Target, aminodeoxychorismate lyase from the Microgenomates group (possibly a single domain): MELELAAKKAGLTQVEIITLASIIERESKGGKDSPIIAGILLKRWREGWPLQADATVQYALANQRNSMGKDWQEVDWWPTKLTKDDLKINSPYNTYQYKGLPPGPICNPGLASIEAIIYPQETDYWFYLSNSQGKIHYAKTAEEHSENIEKYLK

Starting binder, a nanobody: QVQLVETGGGLVQAGGSLRLSCAASGNTLFFNRMGWFRQAPGKQRELVAAIAYYGATNYADSVKGRFTISRDNTKGSVYLQMNSLKPEDTAVYYCAANQFLSSGRIEVYWGRGTQVTVSS

In silico complex, binder last:
Amino acid sequence: MELELAAKKAGLTQVEIITLASIIERESKGGKDSPIIAGILLKRWREGWPLQADATVQYALANQRNSMGKDWQEVDWWPTKLTKDDLKINSPYNTYQYKGLPPGPICNPGLASIEAIIYPQETDYWFYLSNSQGKIHYAKTAEEHSENIEKYLK
Amino acid sequence: QVQLVETGGGLVQAGGSLRLSCAASGNTLFFNRMGWFRQAPGKQRELVAAIAYYGATNYADSVKGRFTISRDNTKGSVYLQMNSLKPEDTAVYYCAANQFLSSGRIEVYWGRGTQVTVSS
């Protein structure tokens, strides 16, 4: 199936696909997780929930730090930890503060992440988290998600 | 490979104007920021102006109000309109663009530079 035709059937523009895929690229290690995470993000977006994707805050921080830098190289743009204050960053990319998609991509996504957005897995999950080893734990409810946080993130 | 090509440099009298253009080539046209740096003889390279994908701009204090940066995301191009030029603006001007890699690194691409000379 042609990408353009699949995008139209999904009700997405090419920019929307690339933007969402760039989030998947940073939120998933690939495999079967990418379509599941895509399903969660698409469901949140369609239902008016904030995406609340850590990767978009990481991008916003890196982008802000690089606006006047003398060297655009040698900056680790993926902070390994986000603080509670980081989640409050004033940026249109901050999906904790604003509903909807960020204004554009946060990186150059690979084909697998693009395909995950075009062919997402339908799911009852609404939440996910990644532990220190990159394993994704899903939840259907905020209560289950809180249990996962306590169990896998300490 | 990404290549950046600058045009529009040259010799101009003080008070005059120039417009610099930079076009990107390569497999990827998405750049997080595009911008212009300059380097005068015996000085360190300095940021002149930068513009984000979504349009937010920033300028060096020495050029605010005189220079305007813009970009065309469809063409992968960035432009610098330089008005009210001063001899102090004489430098080699370099186009730059950065790309946020999925690996967590920022990669920067540089043009070869174009000379701007402002005579009194």
């Amino acid at each position: 199936m042609e990408l353009e035709l699949a995008a139209k059937k999904a009700g997405l523009t090419q920019v929307e696909i690339i933007t969402l895929a760039s989030i998947i690229e940073r939120e998933s290690k690939g495999g079967k997780d990418s379509p599941i995470i895509a399903g969660i993000l698409l469901k949140r977006w369609r239902e008016g929930w904030p995406l609340q994707a850590d990767a978009t805050v990481q991008y916003a921080l890196a982008n802000q730090r690089n606006s006047m830098g003398k060297d655009w190289q040698e900056v680790d743009w993926w902070p390994t930890k986000l603080t509670k204050d980081d989640l409050k960053i004033n940026s249109p990319y901050n999906t904790y503060q604003y509903k909807g998609l960020p204004p554009g991509p946060i990186c150059n996504p690979g084909l697998a992440s693009i395909e995950a957005i075009i062919y997402p897995q339908e799911t009852d999950y609404w939440f996910y988290l990644s532990n220190s080893q990159g394993k994704i734990h899903y939840a259907k409810t905020a209560e289950e998600h809180s249990e996962n946080i306590e169990k896998y993130l300490k | 490979q990404v290549q950046l090509v600058e045009t529009g440099g040259g010799l101009v009298q003080a008070g005059g104007s120039l417009r610099l253009s930079c076009a990107a080539s390569g497999n990827t046209l998405f750049f997080n920021r595009m911008g212009w740096f300059r380097q005068a003889p015996g000085k360190q390279r300095e940021l002149v102006a930068a513009i984000a994908y979504y349009g937010a701009t920033n300028y060096a204090d020495s050029v605010k109000g005189r220079f305007t940066i813009s970009r065309d995301n469809t063409k992968g191009s960035v432009y610098l309109q330089m008005n009210s030029l001063k001899p102090e603006d004489t430098a080699v001007y370099y186009c730059a663009a950065n790309q946020f890699l999925s690996s967590g690194r920022i990669e920067v691409y540089w043009g070869r530079g174009t000379q701007v000379t402002v005579s009194s």

The site combined helices, bearing the target's Arg26, Tyr59 and Asn63, with loops running through Trp72, Trp77, Pro105 and Asn108. The binder reached it mainly with its three hypervariable loops, CDR1, CDR2 and CDR3. Numbering is sequential along each chain and follows no antibody scheme.

All structures and binding effects described here were computed, not measured. Each variant was built on, and compared with, the reference: the leading design at that point, initially the starting binder.

## Variant 1

Phe100→Tyr, in CDR3, left predicted affinity about the same. Phenylalanine had rested against the target's Tyr59, Ala62, Asn63 and Trp77. Tyrosine kept both aromatic neighbours and hydrogen-bonded to the target's Asn63 and Asp71, but left Ala62. The new bonds may only have offset the contacts given up. The reference stood.

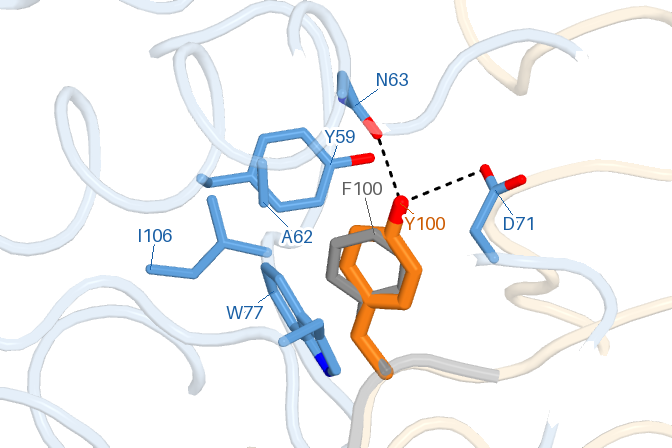
Phe100→Tyr near the target's Tyr59, Asn63, Asp71 and Trp77, with the old side chain gray, the new one orange and target residues blue. Here and below, any dashes link polar atoms that lie close in one sampled model; the discussion ignores those that don't recur across predictions.

## Variant 2

Phe100→Glu brought a large predicted loss and was dropped. Glutamate formed a salt bridge with the target's Arg26 and bonded to Trp78 and the Asn108 backbone, but abandoned the phenylalanine's partners. The binder's Gly104 also lost its backbone pairing with the target's Trp77. New polar bonds apparently could not replace a ring among aromatic neighbours.

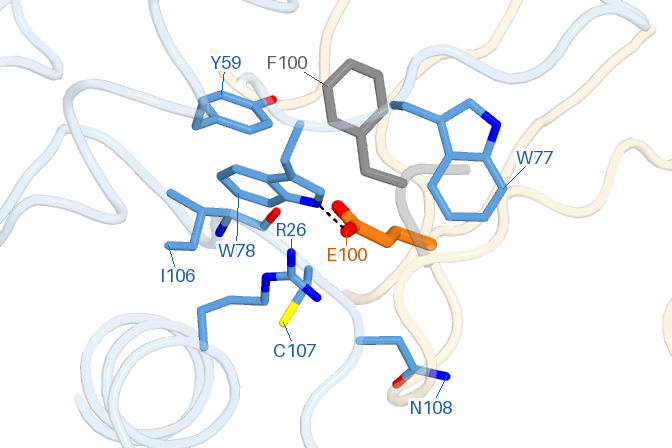
Phe100→Glu with the target's Arg26, Tyr59, Trp77, Trp78 and Asn108.

## Variant 3

Tyr53→Asp + Leu101→Gln was less likely to bind, by the model. In CDR2, Tyr53 had covered the target's Gly104 and Pro105; aspartate turned instead to the target's Tyr93. In CDR3, position 101 lost its backbone hydrogen bond to the target's Trp77, and glutamine only grazed the surface. Either substitution could have been responsible, and neither was kept.

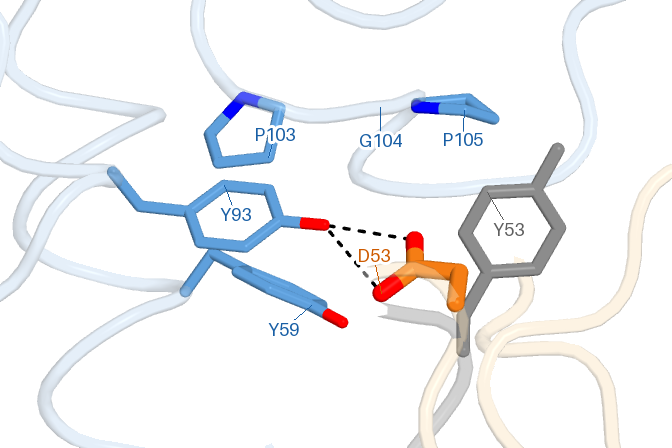
Tyr53→Asp beside the target's Tyr93, Gly104 and Pro105.

## Variant 4

Asn58→Ser made no appreciable difference to predicted binding. This CDR2 asparagine had only brushed the target's Ser67 and Met68, and the shorter serine made no lasting contact. There was probably little to lose here, and Asn58 stayed.

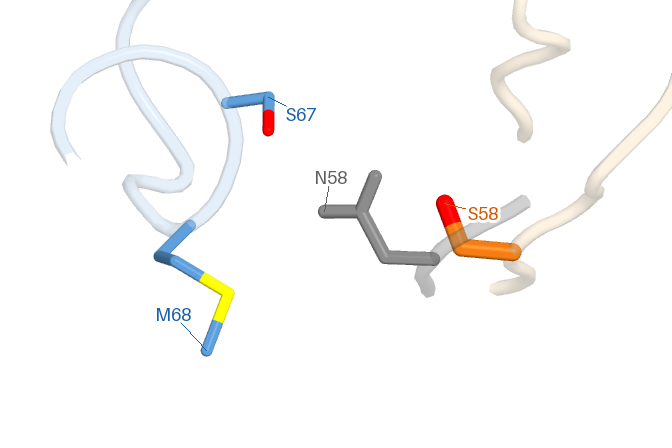
Asn58→Ser near the target's Ser67 and Met68.

## Variant 5

Phe30→Ser + Gly104→Tyr was expected to reduce affinity. In CDR1, serine preserved the phenylalanine's contact with the target's Pro105 and added Asn108. In CDR3, tyrosine lay against the target's Arg26 and Trp78, but the glycine's backbone hydrogen bonds to the target's Trp77 disappeared. Glycine permits backbone shapes that other residues resist, so replacing it may have distorted the loop, though the two effects were not separated. Both were discarded.

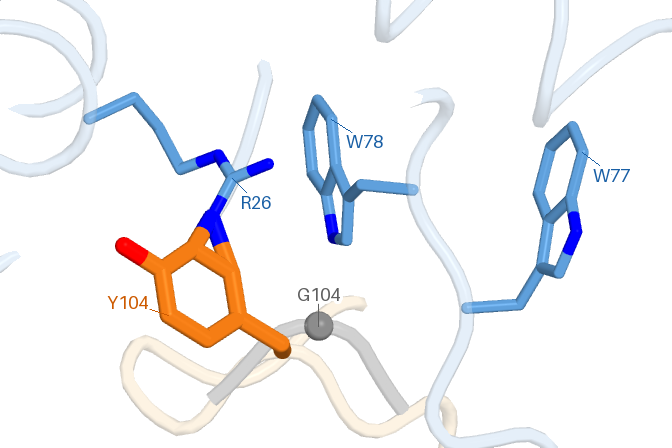
Gly104→Tyr with the target's Arg26, Trp77 and Trp78.

## Variant 6

Phe30→Thr gave a predicted gain. Where phenylalanine had met only the target's Pro105, threonine also reached Cys107 and Asn108. The binder's Ser102 took over from Gln99 in contacting that asparagine, through a backbone hydrogen bond. A compact, branched side chain plausibly let CDR1 settle closer to this target loop. This variant became the reference.

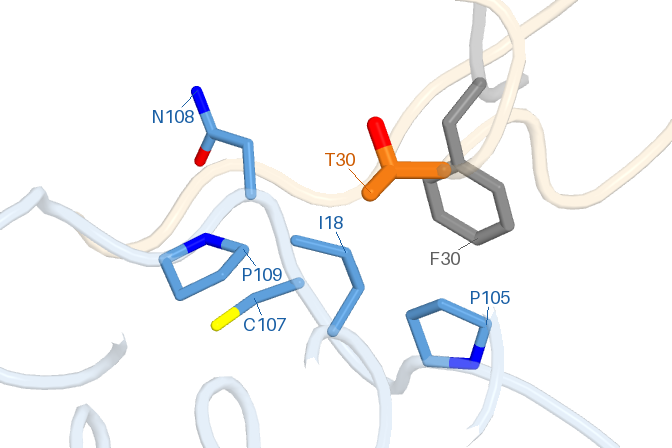
Phe30→Thr against the target's Pro105, Cys107 and Asn108.

## Variant 7

With Ser103→Asn, the model saw essentially no change. Serine, in CDR3, had skimmed the target's Arg26 and Trp78, and asparagine skimmed Arg26 alone. Exchanging small polar residues at the rim seemed to matter little, and the reference was retained.

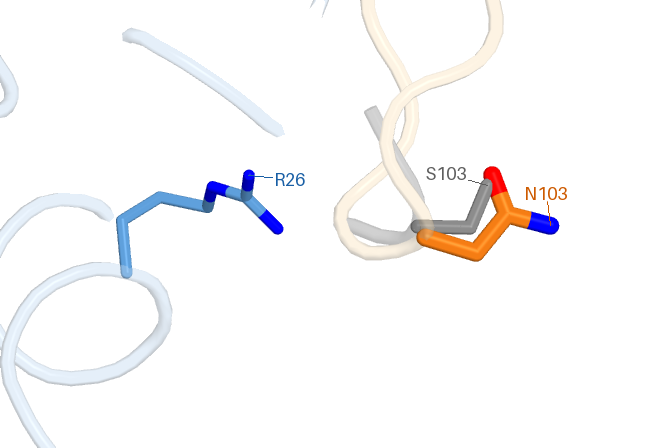
Ser103→Asn next to the target's Arg26.

## Variant 8

Arg33→Tyr + Tyr53→Phe was expected to enhance affinity. In CDR1, arginine had hydrogen-bonded to the target's Asn63 and leaned on Ser67 and Trp72. Tyrosine gave up those bonds and nestled against the target's Met68 and Trp72. Phe53 kept the target's Pro103, Gly104 and Pro105 and added Val15, while the binder's Thr30 reached the target's Ile18.

Both substitutions set less polar side chains against nonpolar surface, a likely reason for the gain, though their shares are unknown. Both entered the reference.

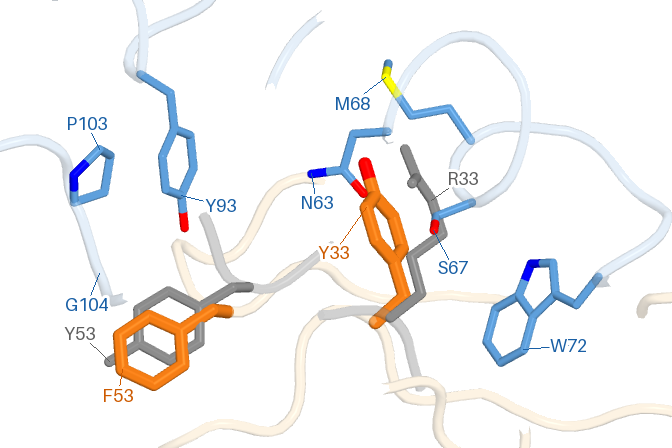
Arg33→Tyr + Tyr53→Phe with the target's Asn63, Met68, Trp72, Pro103 and Gly104.

## Variant 9

Phe100→Tyr + Arg105→Asn was far less likely to bind, by the model. Tyrosine kept most of the phenylalanine's surroundings and hydrogen-bonded to the target's Asn63. Arg105, in CDR3, had formed a salt bridge with the target's Asp76 and a hydrogen bond to the Glu74 backbone, whereas asparagine held nothing steadily. The binder's neighbouring Ile106 also lost its backbone pairing with the target's Val75.

Since Phe100→Tyr had been neutral earlier, losing the long, charged arginine was the likelier cause. The pair was set aside.

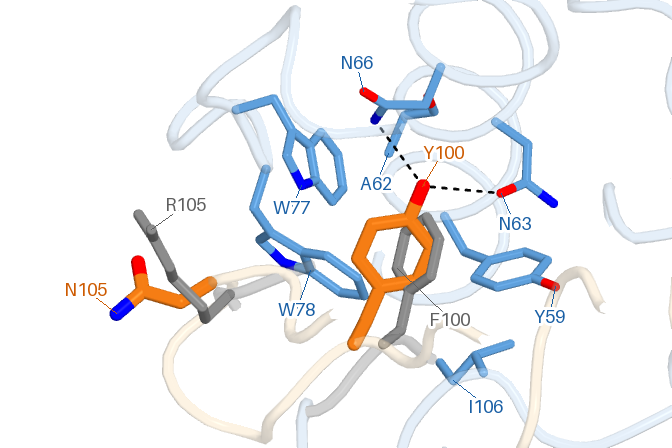
Phe100→Tyr + Arg105→Asn, shown with the target's Tyr59, Asn63, Trp77 and Trp78.

## Variant 10

A large predicted loss followed Asn98→Pro + Glu107→Lys, both in CDR3. Proline still touched the target's Trp72, and lysine turned a glancing contact with the target's Glu74 into a salt bridge. Those contacts do not explain the outcome. Proline restricts the backbone and may have shifted the loops: the binder's Asn32 lost its hydrogen bond to the target's Asn63, and Thr30 left the target's Cys107. Neither substitution was carried forward.

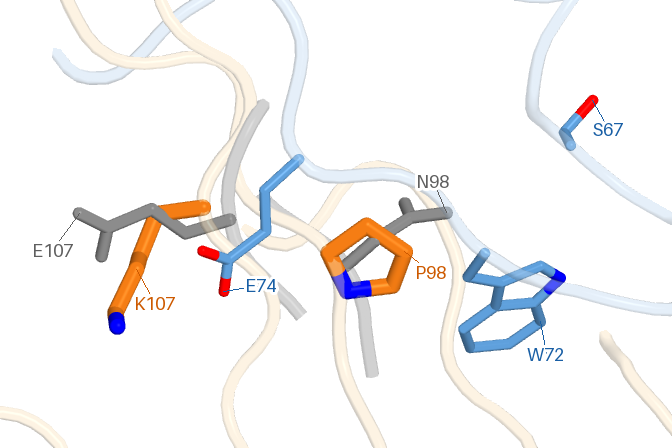
Asn98→Pro + Glu107→Lys near the target's Trp72 and Glu74.

## Variant 11

Phe100→Tyr + Ser103→Asn was more likely to bind, by the model. Tyr100 kept the phenylalanine's backbone pairing with the target's Asn108, added Trp77 to its neighbours, and hydrogen-bonded to the target's Asn63 and Asn66. Asn103, like serine, hardly met the target's Arg26. In CDR1, Leu29 gained the target's Val15, and Tyr33 bonded to the target's Met68 backbone.

The contacts pointed to the tyrosine, but each substitution alone had been neutral on an earlier reference, so the gain may have needed both, or the intervening changes. Variant 9 had the same tyrosine and the same reference, which strengthened the suspicion against Arg105→Asn. The new pair joined the reference.

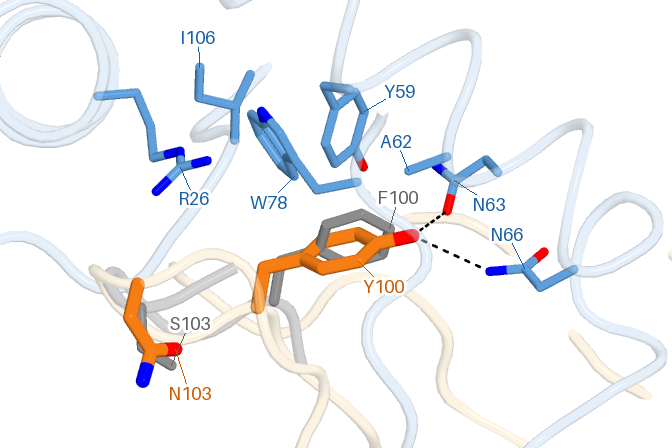
Phe100→Tyr + Ser103→Asn with the target's Arg26, Tyr59, Asn63, Asn66 and Trp78.

## Variant 12

Thr30→Phe + Tyr100→Phe was expected to reduce affinity sharply. Phe30 stayed near the target's Pro105 and Cys107 but lost Ile18, and Phe100 had no hydroxyl to offer the target's Asn63 and Asn66. The binder's Leu29 also came away from the target's Gln14, Val15 and Ile18. The two reversions may each have contributed, and neither was adopted.

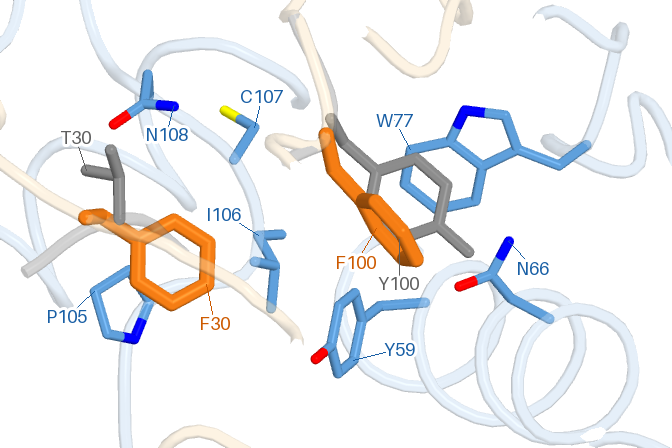
Thr30→Phe + Tyr100→Phe with the target's Tyr59, Asn66, Pro105, Cys107 and Asn108.

## Variant 13

Phe53→Tyr + Tyr100→Phe produced a large predicted loss. Tyr53 remained over the target's Pro103 to Pro105 but lost Val15. Phe100 kept the tyrosine's nonpolar contacts without its side-chain hydrogen bonds, and the binder's Leu29 again left the target helix. Variants 12 and 13 shared Tyr100→Phe, suggesting that the hydroxyl mattered in this setting, although neither isolated it. The reference held.

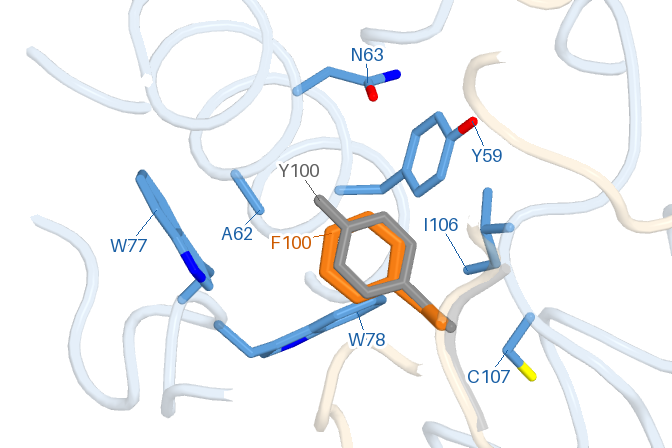
Tyr100→Phe among the target's Tyr59, Ala62, Asn63, Trp77 and Trp78.

## Variant 14

For Leu29→Phe + Ile106→Ala, predicted affinity fell steeply. Phe29 kept the leucine's contacts with the target's Gln14, Val15 and Ile18 and added Leu3. In CDR3, isoleucine had lain against the target's Glu74 and Trp77 and paired its backbone with Val75; alanine scarcely reached the surface. Removing that hydrophobic bulk was the more evident cost, though the larger ring could also have hurt. Both were rejected.

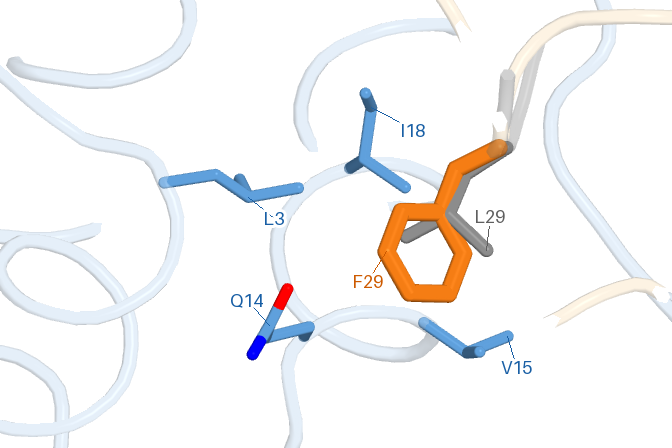
Leu29→Phe against the target's Leu3, Gln14, Val15 and Ile18.

## Variant 15

Gly35→Trp made binding much less likely, by the model. This CDR1 glycine had only just reached the target's Trp72. Tryptophan pressed against both Trp72 and Gly69, while the binder's Tyr33 shifted off the target's Met68 and Gly69 and lost its hydrogen bond to the Met68 backbone. The bulky ring probably crowded a well-placed neighbour, and Gly35 stayed.

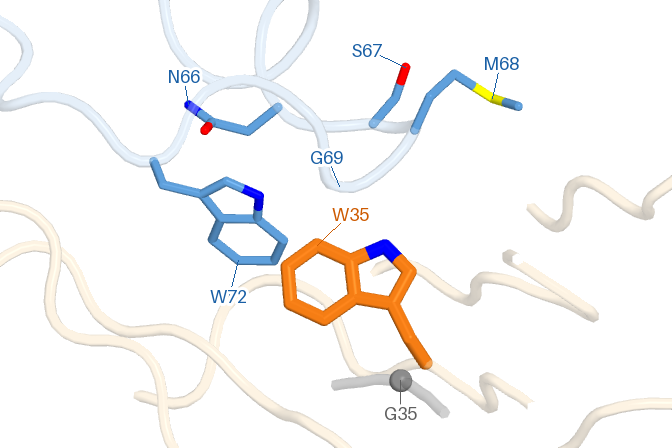
Gly35→Trp beside the target's Met68, Gly69 and Trp72.

## The final design

Variant 11 was the best overall, carrying Phe30→Thr + Arg33→Tyr + Tyr53→Phe + Phe100→Tyr + Ser103→Asn. The model judged it far more likely to bind than the start and was confident in its interface.

Final sequence: QVQLVETGGGLVQAGGSLRLSCAASGNTLTFNYMGWFRQAPGKQRELVAAIAFYGATNYADSVKGRFTISRDNTKGSVYLQMNSLKPEDTAVYYCAANQYLSNGRIEVYWGRGTQVTVSS

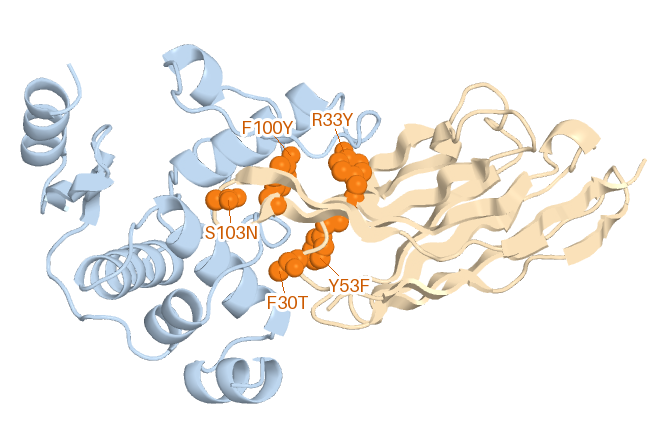
The final complex, with the target pale blue, the binder pale orange and side chains that differ from the start as orange spheres.

## What this target wants

The predictions favored an aromatic ring at binder position 100, among the target's Tyr59, Trp77 and Trp78, ideally a tyrosine reaching Asn63 and Asn66. They favored a compact threonine at 30, against the target's Pro105 to Asn108. Tyr33, beside the target's Met68 and Trp72, and Phe53, over its Val15 and Pro103 to Pro105, were favored as a pair.

Evidence from combined substitutions also argued for keeping the binder's Arg105 near the target's Asp76, a bulky hydrophobic residue at 106 and glycine at 104. The binder's Leu29, Asn32 and Tyr54 contributed further contacts, while positions 58 and 103 tolerated small polar exchanges.

The predictions disfavored glutamate at 100 and tryptophan at 35 and, less certainly, aspartate at 53 and proline at 98. A new salt bridge or extra contact did not ensure a predicted gain when existing packing or hydrogen bonds were lost along the way.